# Side-chain swaps in a minibinder against antibiotic biosynthesis monooxygenase

The target is a bacterial antibiotic biosynthesis monooxygenase, and the binder is a helical protein of 69 residues.

Target sequence: MTDNVYWVLVANVNEGKQEALRKLASKFVAQTQSELRALAYEWSFSDDASRLHIYERYTDSEAALAHLAKVGPVLGELLALVTPVRLDCYGRVSDAFRDATKDLPMVYYTQFDGFTR

Starting binder: MAYTEAELVRIFYRYARKSVFAQINELTELLESGDASGEERVEIKRELERAYDELDAADRAYAAFLRAQ

In silico complex, binder last:
Amino acid sequence: MTDNVYWVLVANVNEGKQEALRKLASKFVAQTQSELRALAYEWSFSDDASRLHIYERYTDSEAALAHLAKVGPVLGELLALVTPVRLDCYGRVSDAFRDATKDLPMVYYTQFDGFTR
Amino acid sequence: MAYTEAELVRIFYRYARKSVFAQINELTELLESGDASGEERVEIKRELERAYDELDAADRAYAAFLRAQ
């Protein structure tokens, strides 16, 4: 069992916004590179670039909250380019994390089997 | 899924707006505390300007979504 907290944001890319989204992703990725406890931060398109997945993985709930505090204020830039579909969250999240994310439409999943290297 | 598309967009918009206001409040308190140096105050004011720009961006994104419905 890991203390890692990770989630996937699934969104539809607004019509004609793929290039703007690539530029925004470069900005967010560059900013997130400085967070040593961000273990994965991966922006991926579907084959036709109509759908976006953002996979994020943090060492623990505290690291995840620190990231959310940094990106929450700039989330409007993303919302101009995409329309959210769902937000799936994984890991043994702390009570503080649940409280801080209760206003997001997160669906929380608790691992019952498996491993992370 | 329990939420419609419009509900999801509204929820993310409210979260973004709440996050920006929390940042604005924190920066304003730093300026009012008197603890910041002259150089620090310049940077805090720059960050406040960016935060208000982000608030406008979030409001415009939501308005555009509503018009497209």

The site is largely nonpolar. It spans a helical stretch of the target from G72 to A80, strand residues L9 and T83 to L87, and a loop carrying D103, L104 and P105. The binder's first helix lies across this surface, while its second meets the target around V74 to A80.

Nothing here has been measured: all structures and effects on binding are computed. Each trial makes one swap in the best design so far.

## Trial 1: F12M

With F12M in place, the binder is predicted to fall far short of the starting design. Binder F12, in the first helix, rests against target L9, L79, P84, L87, L104 and P105. Methionine picks up L75 but loses L9, L87 and L104. A flexible chain probably fills this hydrophobic hollow less well than a broad ring.

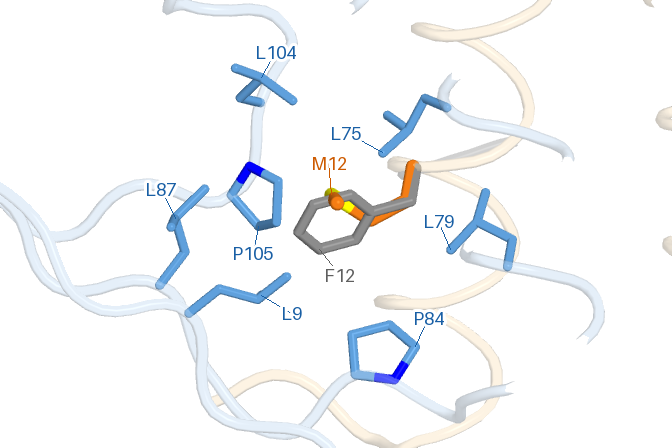
F12M near target L9, L79, P84 and L104, with the old side chain gray, the new one orange and target residues blue. Each close-up shows one of several predicted models, with close polar atoms joined by dashes; the text goes by what most predictions agree on, which may be fewer bonds.

## Trial 2: A16T

In predicted binding, A16T is a large step backward. Binder A16, one turn further along, sits against target L75. Threonine only grazes G72, P73, L75 and G76, and binder E54 loses its packing on target E77. The branched side chain may be too bulky for such a close approach to the target's helix.

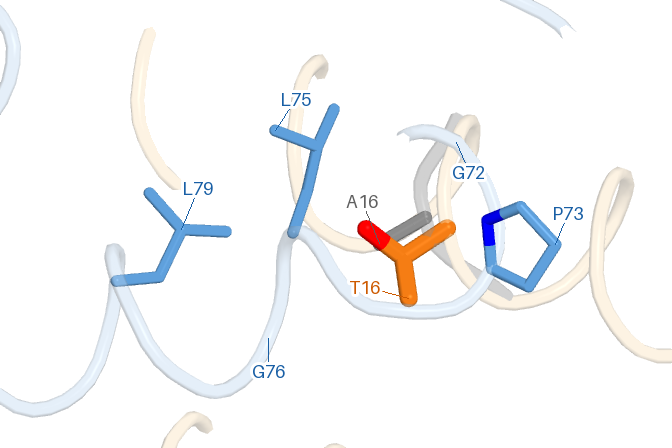
A16T beside target G72, P73, L75 and G76.

## Trial 3: A2P

The A2P variant is predicted to bind more strongly than the best design so far. Neither residue makes lasting contact with the target from the binder's N-terminal loop, so contacts do not explain the gain. Proline might stiffen the loop beside binder Y3. A2P is carried forward.

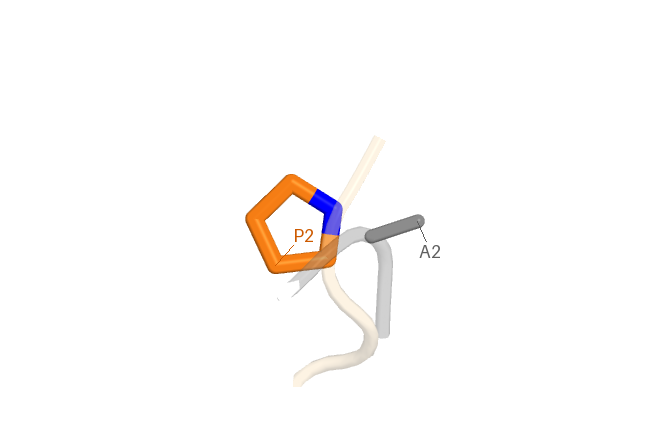
A2P, with no target residue near enough to draw.

## Trial 4: Y15D

Y15D greatly weakens the predicted association. Binder Y15, in the first helix, lies against target L104, whereas the aspartate variant cannot be placed reliably on the target. Trading a ring for a short, charged group near a leucine and the acidic D103 is a plausible cause.

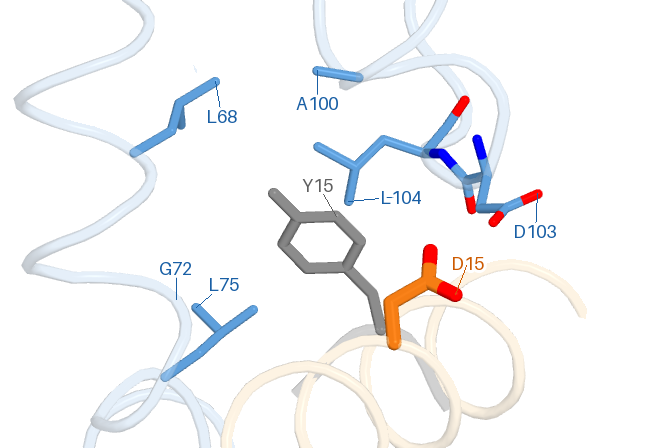
Y15D, laid onto the earlier design's pose, near target L75, D103 and L104.

## Trial 5: L8M

With L8M in place, the binder outperforms the best design so far in predicted binding. Binder L8, early in the first helix, touches target P84, V85 and P105. Methionine keeps these and reaches R86, although binder F12 loses target L87. The longer, unbranched chain seems to follow the target's strand better. L8M is kept alongside A2P.

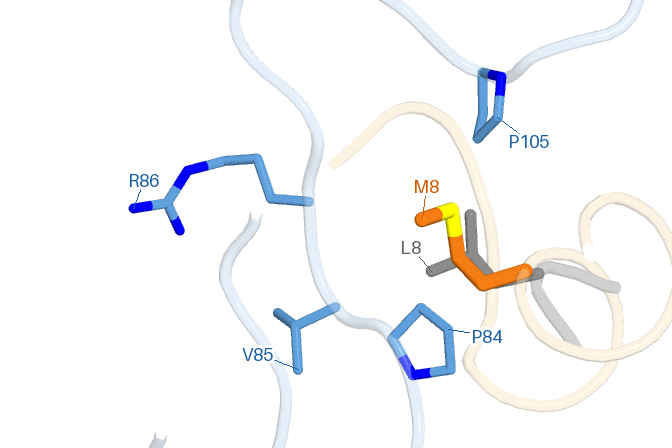
L8M with target P84, V85, R86 and P105.

## Trial 6: A16N

For predicted binding, A16N is a step backward. Asparagine retains alanine's contact with target L75 and adds hydrogen bonds to the backbone of G72 and G76. However, binder E54 and A61 lose their packing on target E77, L79 and A80. The new bonds may only partly repay the cost of crowding the second helix away.

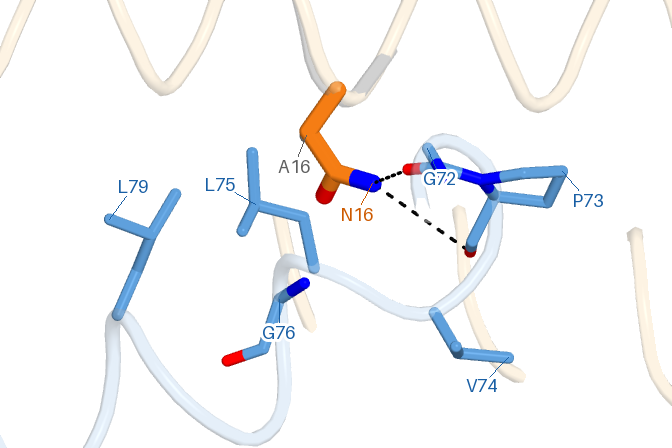
A16N beside target G72, L75 and G76.

## Trial 7: F12E

The F12E variant is expected to be a much weaker binder than the best design so far. Phenylalanine nestles among target L9, L79, P84, L104 and P105, but glutamate yields no dependable bound structure. Burying a carboxylate here would likely strip it of water without offering a polar partner.

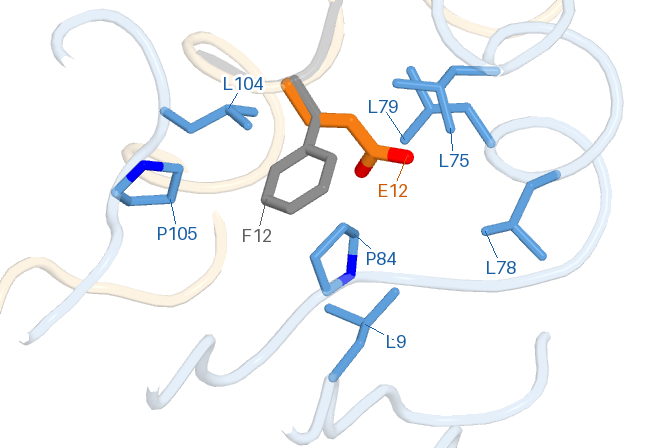
F12E, laid onto the earlier design's pose, among target L9, L79, P84 and L104.

## Trial 8: A68S

A68S leaves the predicted association essentially unchanged. Binder position 68, at the end of the second helix, stays clear of the target with either residue, so the added hydroxyl has little to act on. Alanine stays.

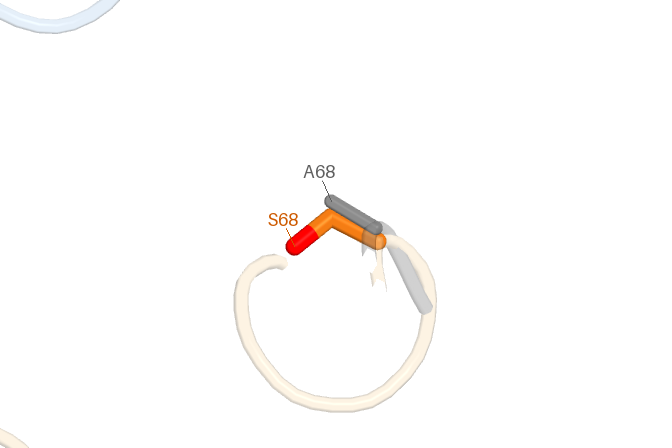
A68S, with no target residue within drawing range.

## Trial 9: I11M

With I11M in place, the binder roughly matches the best design so far in predicted binding. Binder I11, in the first helix, leans on target L104 and P105, and methionine extends to D103 as well. Binder P2 and F12 also gain target V107 and L87, respectively. The wider contact brings no clear benefit, and isoleucine stays.

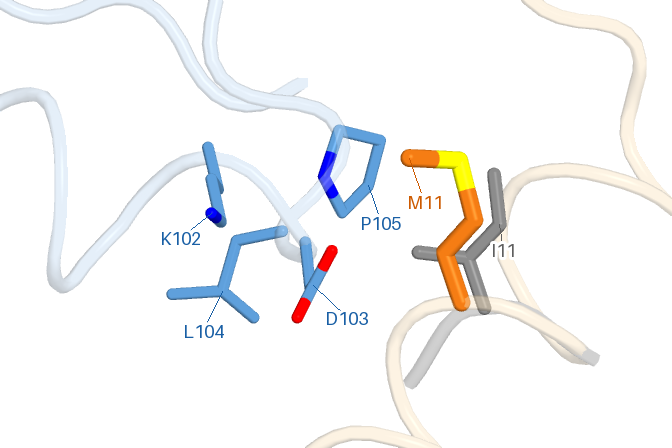
I11M against target D103, L104 and P105.

## Trial 10: Y15F

In terms of predicted binding, Y15F is neither a gain nor a loss. Binder Y15 now touches target L75 as well as L104, and phenylalanine does the same. This suggests that the ring does the work and the hydroxyl is dispensable. Tyrosine is retained.

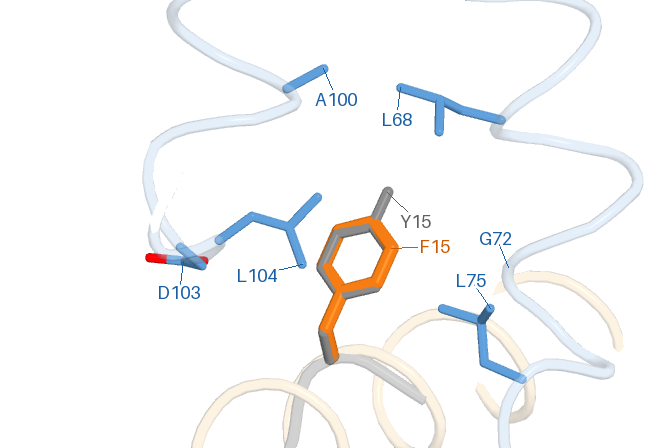
Y15F near target L75 and L104.

## Trial 11: F65H

The F65H variant is predicted to bind about as well as the best design so far. Binder F65, late in the second helix, has no persistent target contact. Histidine hydrogen-bonds to the backbone of target L79 and V82 and touches L79 and T83. Bonds at this rim may simply replace those made with water, and the swap is not adopted.

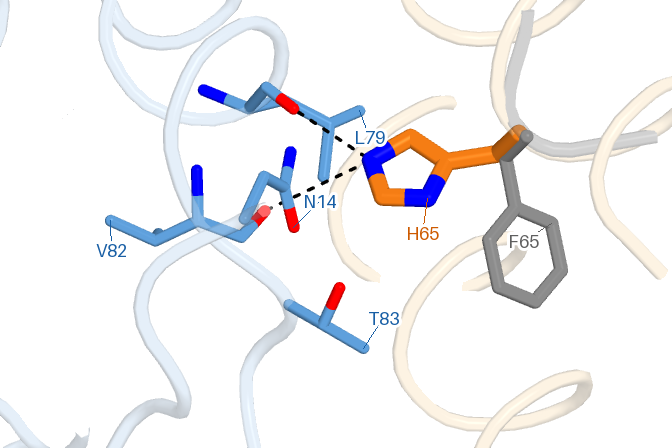
F65H near target L79, V82 and T83.

## Trial 12: A58L

A58L weakens the modelled association. Both residues merely brush target G76 from the second helix. With leucine, binder E54 loses its packing on target V74 and E77, and binder A61 loses target L79. The extra bulk appears to shift the helix without finding a pocket.

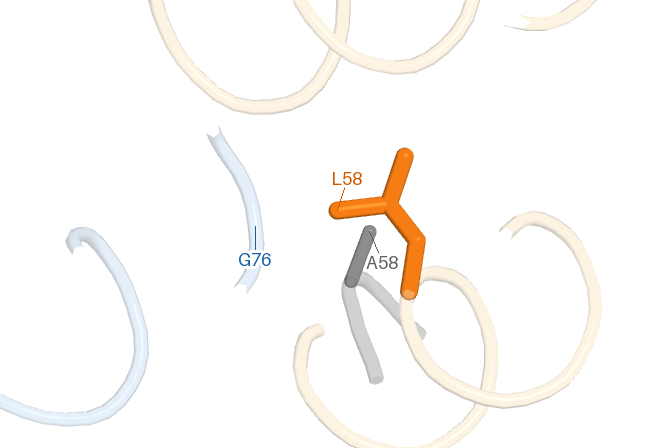
A58L opposite target G76.

## Trial 13: E5K

With E5K in place, predicted binding falls far below that of the best design so far. Glutamate and lysine both rest on target T83 from the start of the first helix, so the contacts leave the loss unexplained. Charge reversal may matter, since acidic residues generally stabilize a helix's N-terminal end.

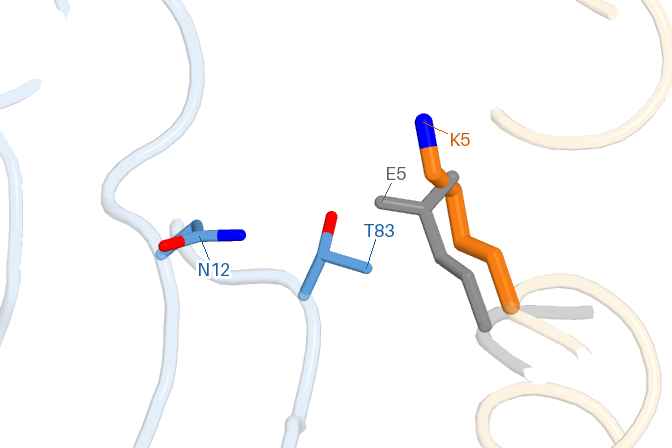
E5K near target N12 and T83.

## Trial 14: A16L

In predicted binding, A16L is a major setback. Leucine reaches target P73 and G76 in addition to alanine's L75, and binder Y13 gains target L79. Meanwhile, binder Y15, E54 and A61 lose their packing on target L75, E77 and L79, respectively. Threonine, asparagine and leucine differ in chemistry yet all lose ground, which points to a lack of room.

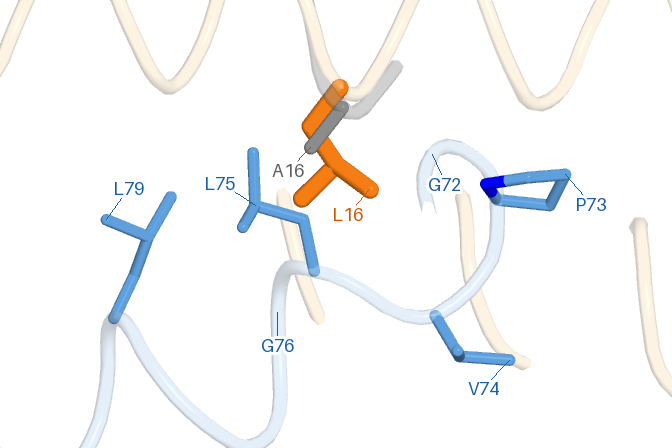
A16L beside target P73, L75 and G76.

## Trial 15: I11V

The I11V variant is predicted to be a weaker binder than the best design so far. Valine touches the same target residues as isoleucine, L104 and P105, but is one carbon smaller. Since methionine is tolerated, the position seems to need enough nonpolar bulk to cover this loop.

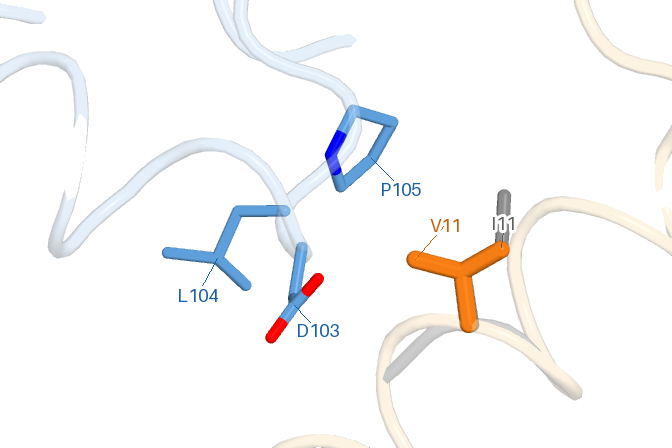
I11V against target L104 and P105.

## Trial 16: Y3E

Y3E sharply weakens the predicted association. Binder Y3, in the N-terminal loop, lies on target P105, a contact that glutamate gives up. Binder P2 takes up P105 and binder F12 gains target L87, but binder M8 and A61 lose target V85 and L79, respectively. Aromatic rings pack well against proline, so Y3 may anchor this end of the binder.

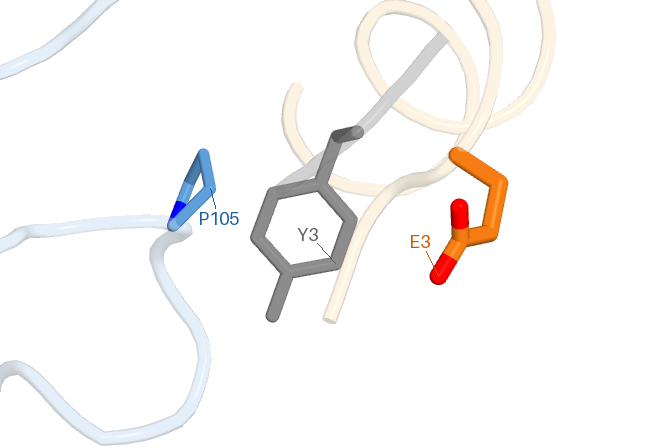
Y3E near target P105.

## Trial 17: E54M

With E54M in place, the binder underperforms the best design so far in predicted binding. Binder E54, in the second helix, contacts target V74 and E77, despite sharing the latter's charge. Methionine removes that like-charge pairing and lies on P73 and V74 instead. The contacts offer no clear reason for the loss, though this edge may prefer a polar residue.

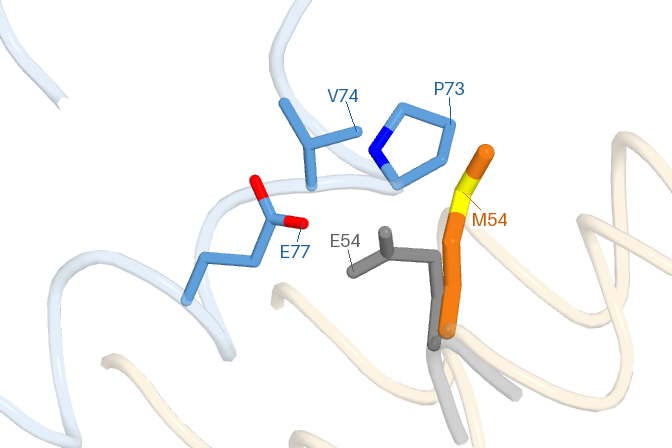
E54M near target P73, V74 and E77.

## Trial 18: F12M

Now combined with A2P and L8M, F12M is a step backward in predicted binding. Methionine again gains target L75 while giving up L9 and L104. Binder V9 picks up target P84, and binder A61 loses target L79. In both backgrounds, the ring appears to span the hollow better.

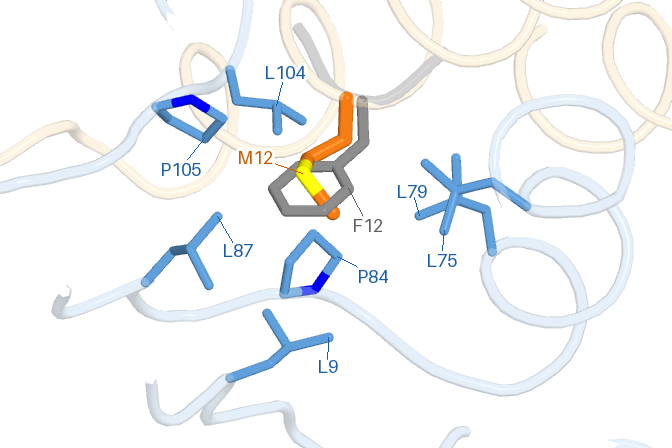
F12M among target L9, L75, L79, P84 and L104.

## Trial 19: Y15T

The Y15T variant is expected to bind far more weakly than the best design so far. Threonine still touches target L75 and L104, but presumably covers much less of them. With phenylalanine tolerated and aspartate also costly, a large nonpolar surface seems to be what counts.

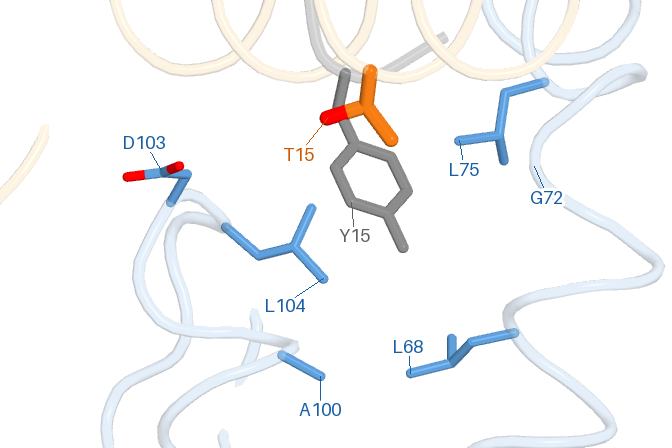
Y15T near target L75 and L104.

## The resulting design

The best design overall carries A2P and L8M. It is predicted to bind far better than the starting design, and its interface is modelled with confidence.

Final binder: MPYTEAEMVRIFYRYARKSVFAQINELTELLESGDASGEERVEIKRELERAYDELDAADRAYAAFLRAQ

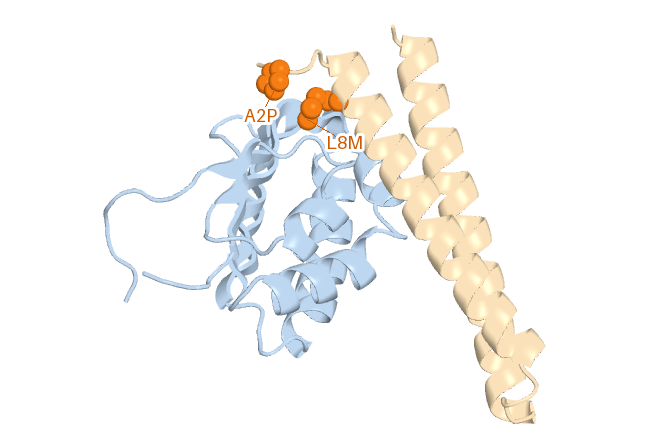
The final complex, with the target pale blue, the binder pale orange and the side chains that differ from the start as orange spheres.

## What this target wants

The predictions favor a first helix that lays nonpolar side chains across the site. Binder position 12 does best with phenylalanine in the hollow around target L9, L79, P84 and L104. Position 15 needs an aromatic ring against target L75 and L104. Methionine suits position 8 along the target's strand, and isoleucine or methionine suits position 11. Near the binder's N-terminus, the preferred residues are P2, Y3 on target P105, and E5.

Where the binder faces the target's helix, the predictions favor alanine at positions 16 and 58, and glutamate over methionine at 54. Binder K18 forms a salt bridge with target D103, and binder S19, V20 and Q23 meet target P73, but these positions remain untested.

The modelled outcomes argue against acidic residues at binder positions 3, 12 and 15, lysine at 5, smaller side chains at 11 and 15, and added bulk at 16 or 58. Extra contacts and hydrogen bonds do not by themselves improve predicted binding, especially when packing is lost elsewhere.